The target is a protein from the Haloferacaceae, a family of salt-loving archaea, that contains the N-terminal domain of a PadR transcription regulator. The binding site centres on one of its helices and the loop leading into it, where arginines and a tyrosine sit among small residues. The binder is a 74-residue helical miniprotein.

Target sequence: MRDQAQWMNKASIPILELLDESGIALPGQSIALNLDRILTAAPSRATVYRALDPLEDHGLIEHVTGESKHYIITEKGQQFLAGELQADEL

Starting binder: MSNFSDREMSEAVKKVDKVLAKRGLTADNYSDQDYQYMVLFAAEKLRRFGAFPKDDDLFFKMLQLHVKRMRLQQ

Predicted complex (target, then binder):
Amino acid sequence: MRDQAQWMNKASIPILELLDESGIALPGQSIALNLDRILTAAPSRATVYRALDPLEDHGLIEHVTGESKHYIITEKGQQFLAGELQADEL
Amino acid sequence: MSNFSDREMSEAVKKVDKVLAKRGLTADNYSDQDYQYMVLFAAEKLRRFGAFPKDDDLFFKMLQLHVKRMRLQQ
Repeated sequence: MRDQAQWMNKASIPILELLDESGIALPGQSIALNLDRILTAAPSRATVYRALDPLEDHGLIEHVTGESKHYIITEKGQQFLAGELQADEL
Repeated sequence: MSNFSDREMSEAVKKVDKVLAKRGLTADNYSDQDYQYMVLFAAEKLRRFGAFPKDDDLFFKMLQLHVKRMRLQQ
């Protein structure tokens, strides 16, 4: 299991994993919904939303242009999940 | 109730975080459930009134009172 960066919350890595496995862009509402369906002890919707800006600010996800913000995982986010970047390198 | 828009949720998170930060607090000072209660309360105020209360000290007290009330209903 990867160590979390100090700025991450309990939703941060699950968000990255969901976006990586799905391979598609998702808005915050769909991210929260799908995490709640997949995880036994899912983070609250509020905690999911709180995680999104820091993930984007650190370059692990980015949004795509559209009617609402949809997020995709970046190559940096994939490198982190794969253990090619450590939490202290973020 | 729990179907607030992405915009309403994002703004509610930012407002709650700002109000807590004025007291030296963050979401990490609360259980996930209590933080959720505060954010949903803020989202409802935004939906009902189109804005958050301007007095951040008053809003902090409203958030804390709401959390206490929700705990008593568990």

The target's helix supplies R45, A46, T47, Y49, R50 and D53, and the loop supplies P43 and S44. Target K10, P27, G28, Q29 and S68 complete the site. All mutations below are in the binder. Every structure and outcome comes from a prediction model rather than an experiment, so real binding may differ.

## Variant 1: N3→Q/V13→T/A27→I/Q36→M

N3→Q/V13→T/A27→I/Q36→M scores far below the starting design. Originally, binder V13 and A27 rest against target R50, and N3 only grazes R45. Binder Q36 lies against target S44 and A46 and hydrogen bonds to the A46 backbone.

The model cannot place the variant with confidence. Methionine cannot make glutamine's hydrogen bond, threonine adds polarity and isoleucine adds bulk, so any of these could contribute.

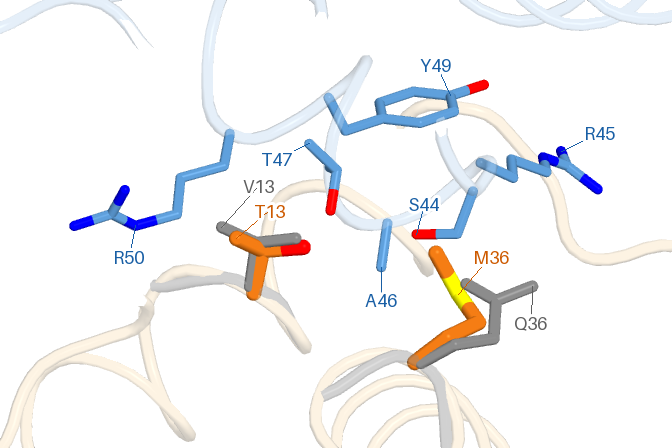
Q36→M and V13→T, laid onto the earlier pose near target S44, A46 and R50, with old side chains gray, new ones orange and target residues blue. Here and below, any dashes link polar atoms that lie close in one sampled model; only those that persist from model to model count as bonds in the text.

## Variant 2: Y35→L

Y35→L is predicted to weaken binding sharply. Tyrosine 35, in the binder's second helix, packs against target A46 and R50, whereas leucine leaves the complex without a reliable pose. An aromatic ring offers a broad, flat face for an arginine to lie against, and a shorter, branched side chain probably cannot replace it.

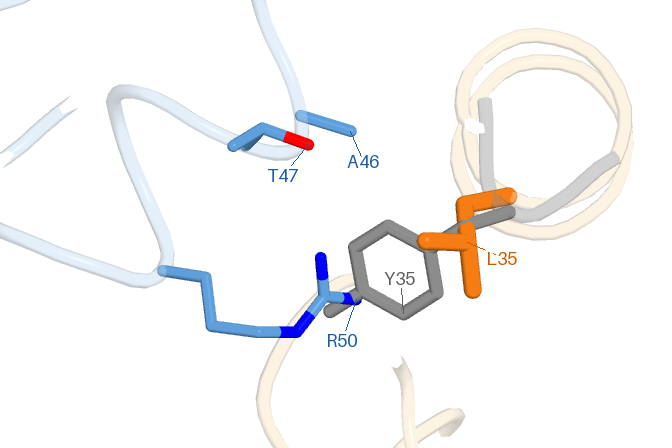
Y35→L beside target A46, T47 and R50.

## Variant 3: M62→Q

M62→Q is predicted to be beneficial and becomes the best design so far. Position 62 is in the binder's third helix, and neither residue makes lasting contact with the target. Elsewhere, a backbone hydrogen bond from binder S2 to target R45 disappears, so that bond seems dispensable. The contacts do not explain the gain.

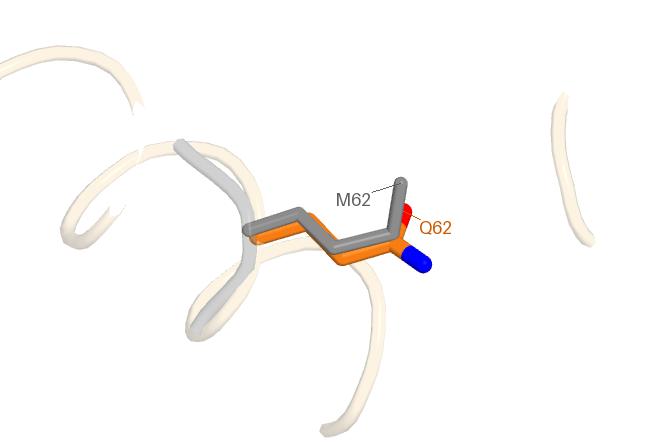
M62→Q, with no target residue close enough to draw.

## Variant 4: A27→F/D32→E

With A27→F/D32→E, the design is markedly inferior by the score. Binder A27 is a small loop residue touching target R50. D32, in the second helix, forms a salt bridge with target K10 and hydrogen bonds to T47 and to both the side chain and backbone of S44.

No dependable pose emerges for the variant. Both replacements are larger and might crowd the interface, but this pair cannot separate their effects.

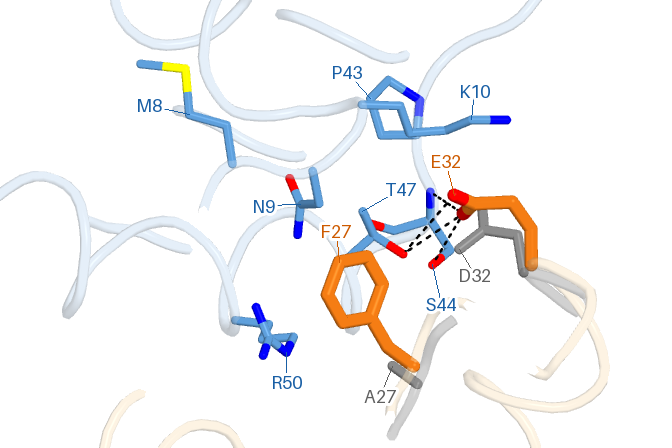
D32→E and A27→F near target K10, S44, T47 and R50.

## Variant 5: D6→E/D32→L

D6→E/D32→L is predicted to be strongly deleterious. Binder D6, in the first helix, sits against target Y49 and hydrogen bonds to it and to the backbone of Q29. Glutamate keeps the charge but moves it farther out. At position 32, leucine can offer neither a salt bridge to target K10 nor side-chain hydrogen bonds to S44 and T47. Either change could explain why the model no longer settles on a binding mode.

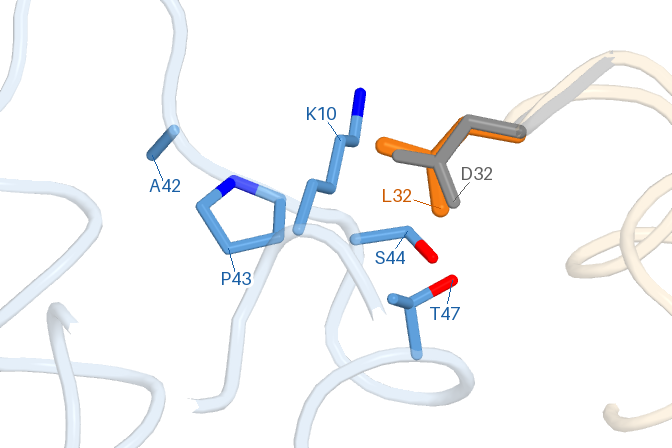
D32→L, laid onto the earlier pose beside target K10, S44 and T47.

## Variant 6: Q64→M

Q64→M is predicted to be neutral, and the best design so far keeps its glutamine. This third-helix position stays clear of the target with either side chain, which fits the lack of a clear effect.

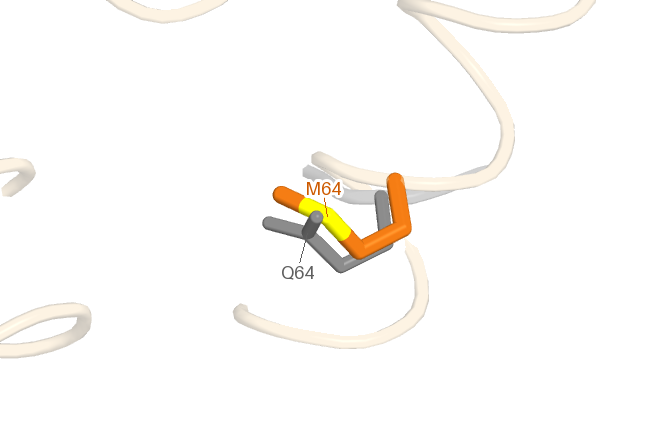
Q64→M, too far from the target for any of its residues to appear.

## Variant 7: D32→E

D32→E on its own is predicted to diminish binding greatly. Aspartate's network with target K10, S44 and T47 gives way to an uncertain pose, although glutamate is just one methylene longer.

Negative charge is therefore not enough here. The carboxylate probably has to sit at the right distance to reach the lysine and the hydroxyl groups together. This mutation could also account for the outcome of variant 4, leaving the effect of A27→F unknown.

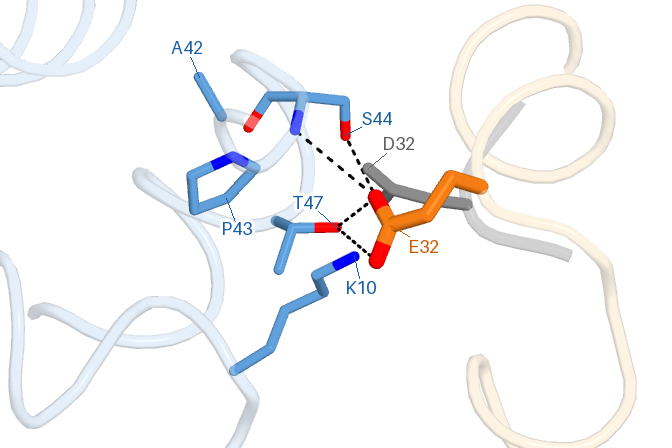
D32→E among target K10, P43, S44 and T47.

## Variant 8: F4→E/Q36→Y

F4→E/Q36→Y scores well below the best design so far and cannot be docked with confidence. Binder F4, in the opening loop, hydrogen bonds to target R45 through its backbone. Glutamate could in principle do the same, though it might shift the loop. Tyrosine at 36 replaces the amide that bonds to the target's A46 backbone with a bulky ring that may not fit. Neither mutation is isolated.

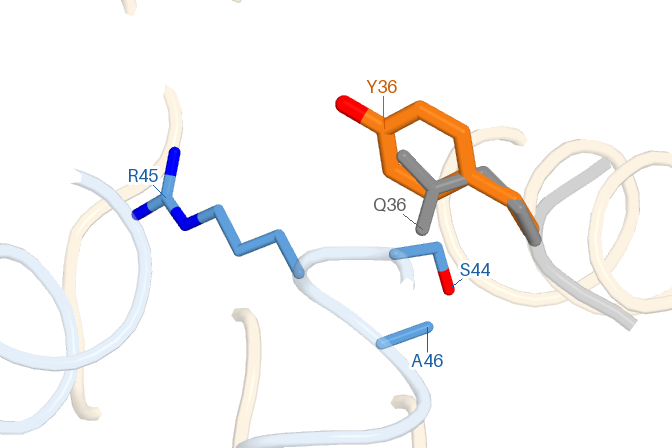
Q36→Y next to target S44, R45 and A46.

## Variant 9: S5→Q/M9→Y/Y35→E/Q36→L

A large drop in predicted binding follows S5→Q/M9→Y/Y35→E/Q36→L. Binder S5 is only in marginal contact with target R45, but the other positions are central. M9 nestles against target R45 and Y49, Y35 covers A46 and R50, and Q36 bonds to the A46 backbone. The variant has no trustworthy pose, and so much changes around the target helix that no single cause stands out.

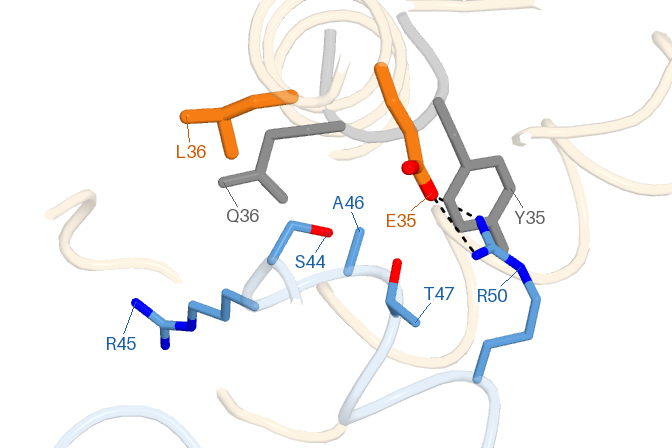
Y35→E and Q36→L facing target S44, A46 and R50.

## Variant 10: R23→Q/K45→Y

R23→Q/K45→Y is predicted to strengthen binding, and both mutations are carried forward. These positions, in the binder's first and second helices, have no persistent target contact before or after.

Each mutation removes a positive charge, which might ease the approach to a site bearing target K10, R45 and R50. That is an inference, and the gain belongs to the pair.

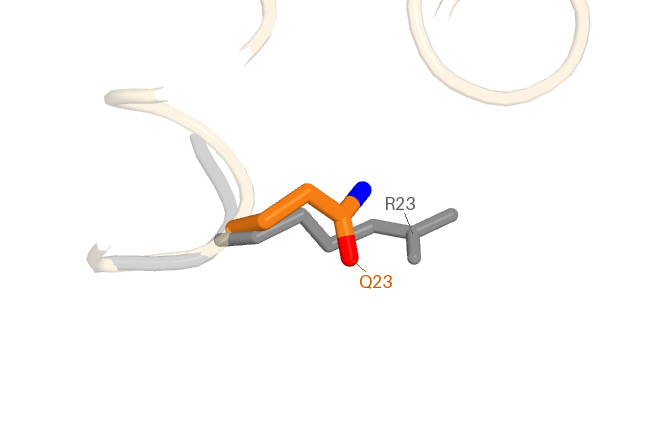
R23→Q, with no target residue within drawing range.

## Variant 11: K54→E

K54→E is superior by the score and joins the best design so far. Position 54 lies in the loop between the binder's second and third helices, and neither lysine nor glutamate engages the target. Reversing the charge may suit the positive site at long range, or it may help the binder's own fold. The contacts cannot tell us which.

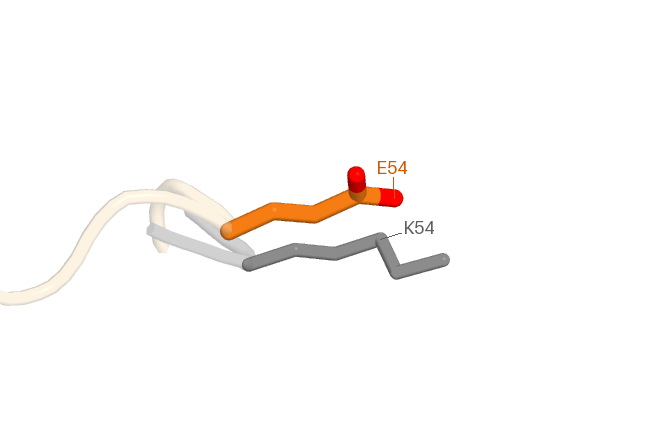
K54→E, with no target residue near enough to show.

## Variant 12: M9→Y/D28→E

M9→Y/D28→E is predicted to weaken binding substantially. Tyrosine at 9 still packs against target R45 and Y49, as methionine does. In the binder's loop, D28 just brushes target R50, and glutamate loses that touch.

These small differences do not explain so large a decline. A rigid ring may fit less comfortably than flexible methionine, but the loop mutation could also be responsible.

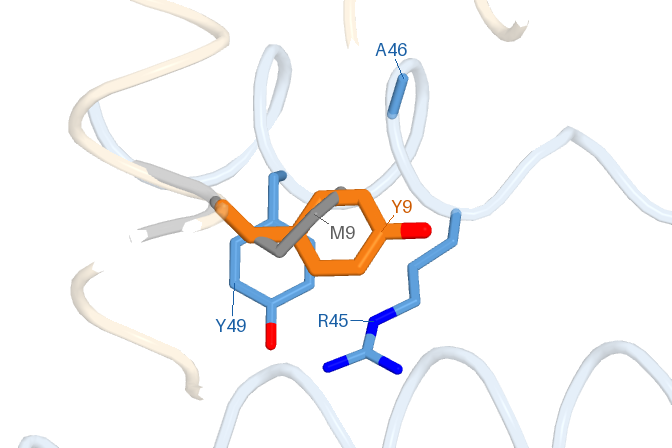
M9→Y against target R45, A46 and Y49.

## Variant 13: V19→A/Y37→D/L58→E/L65→G

V19→A/Y37→D/L58→E/L65→G is predicted to boost binding, so the whole set enters the best design so far. The positions are spread across all three binder helices, and none holds a contact with the target in either version.

Together, the mutations trim hydrophobic side chains and add negative charge, continuing the charge trend of variants 10 and 11. Changes in the binder's own packing could matter too, and no single mutation can take the credit.

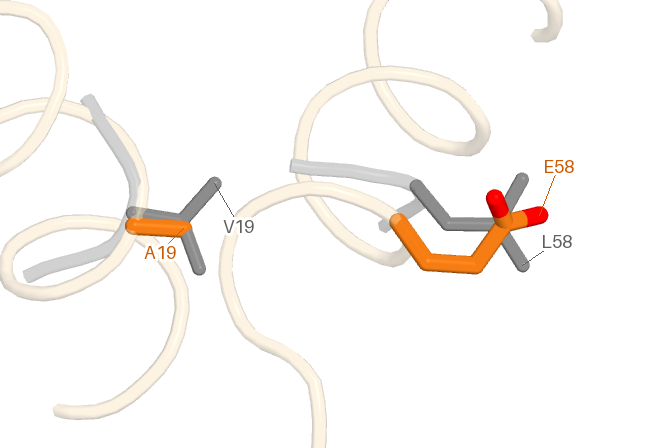
V19→A and L58→E, with no target residue close enough to include.

## Variant 14: Y35→S/Q36→I

Y35→S/Q36→I is far inferior by the score, and its placement on the target is unresolved. Serine is too small to cover target A46 and R50 as binder Y35 does. Isoleucine lacks the amide with which binder Q36, lying against target S44, bonds to the A46 backbone. Both losses are plausible causes.

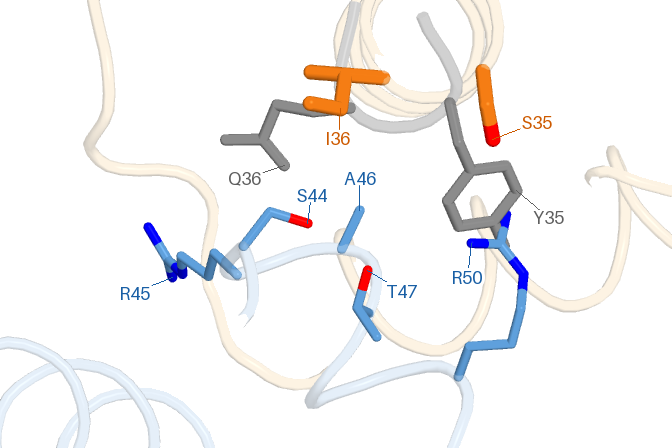
Q36→I and Y35→S near target S44, A46 and R50.

## Variant 15: M9→E/V13→T

M9→E/V13→T is predicted to be highly deleterious. Binder M9 and V13 form a nonpolar strip on the first helix, with M9 against target R45 and Y49 and V13 against R50. Once both are polar, the model finds no convincing pose.

An acid beside an arginine may look attractive, but arginine also has a hydrocarbon stem and a flat face. This part of the site seems to favor covering those surfaces.

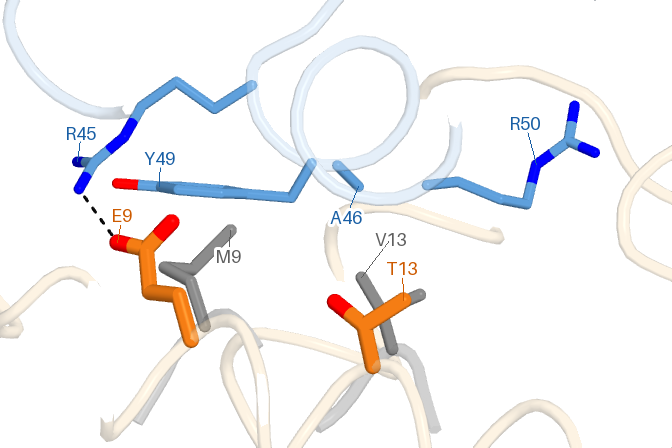
M9→E and V13→T opposite target R45, Y49 and R50.

## Variant 16: Y35→E

Y35→E alone scores far below the best design so far. In place of tyrosine's packing on target A46 and R50, glutamate makes a salt bridge with R50 and hydrogen bonds to S44 and T47. Binder K14 also gains a salt bridge with target D53, and binder D17 now packs against R50.

However, binder D32 loses its packing and hydrogen bonds with target S44. The new polar contacts apparently cannot make up for the missing ring and the disturbed D32 network.

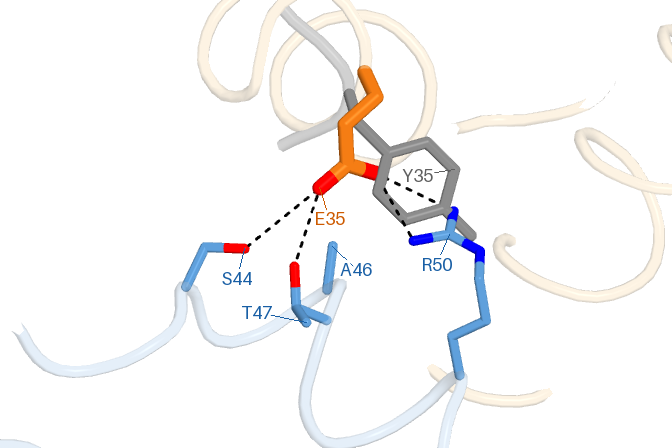
Y35→E with target S44, A46, T47 and R50.

## Variant 17: D17→Y/T26→E

Predicted binding falls steeply with D17→Y/T26→E. Binder D17, in the first helix, forms a salt bridge with target R50, while loop residue T26 is at the fringe of the same arginine. Tyrosine cannot keep that bridge, and the acid at 26 does not preserve a credible pose. The lost charge pair is the likelier cause, although it is not tested alone.

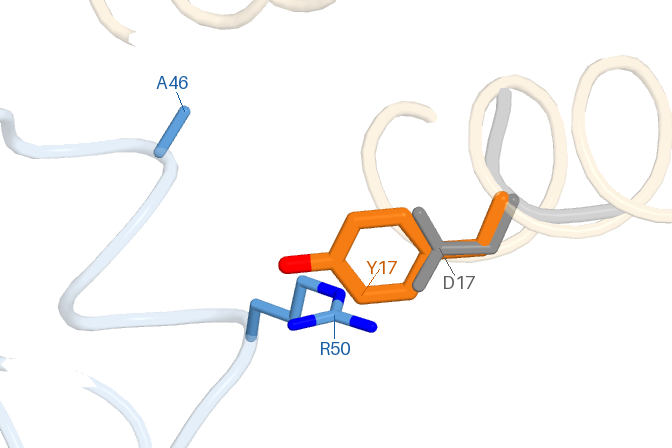
D17→Y, laid onto the earlier pose near target A46 and R50.

## Variant 18: Y35→I

Y35→I is predicted to diminish binding considerably. Isoleucine only skims target A46 and R50, where tyrosine packs against both. A hydrogen bond from binder N3 to target R45, present in the best design so far, is lost as well. As with leucine, being hydrophobic seems insufficient without the reach and flat shape of the ring.

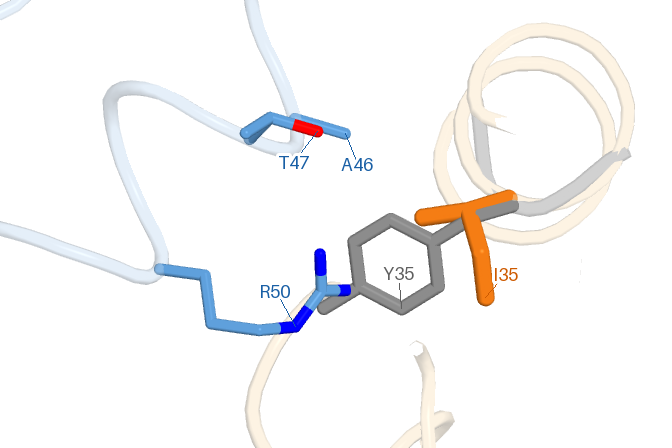
Y35→I alongside target A46, T47 and R50.

## The resulting design

The best design overall is variant 13, which scores far above the start and has a confidently predicted interface. It carries V19→A/R23→Q/Y37→D/K45→Y/K54→E/L58→E/M62→Q/L65→G, all at positions without steady target contact.

Final binder: MSNFSDREMSEAVKKVDKALAKQGLTADNYSDQDYQDMVLFAAEYLRRFGAFPEDDDEFFKQLQGHVKRMRLQQ

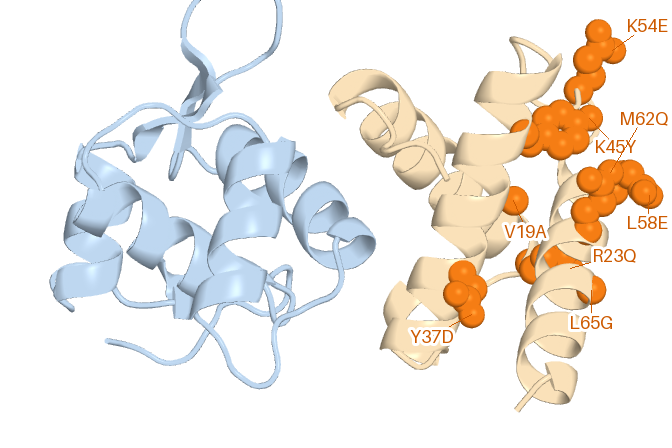
The final complex, with the target pale blue, the binder pale orange and side chains that differ from the start shown as orange spheres.

## What this target wants

The predictions most clearly favor a short acid at binder position 32 and an aromatic ring at 35. D32 ties together target K10, S44 and T47, and even glutamate is a poor substitute. Y35 covers target A46 and R50, and leucine, isoleucine and glutamate each score far below it.

The rest of the interface is supported less directly, because its positions are changed only in combination or not at all. The predictions favor keeping nonpolar side chains of modest size: binder M9 against target R45 and Y49, V13 and A27 against R50, and V39 against A46. Around them, binder D6 bonds to target Q29 and Y49, D17 pairs with R50, Q36 supplies an amide to the A46 backbone, and N3 bonds to R45.

The predictions argue against lengthening the acid at 32, trading nonpolar packing for charge, or removing the polar anchors. They favor leaving this face intact and tuning the rest of the binder, where the gains come with less positive charge or fewer hydrophobic side chains.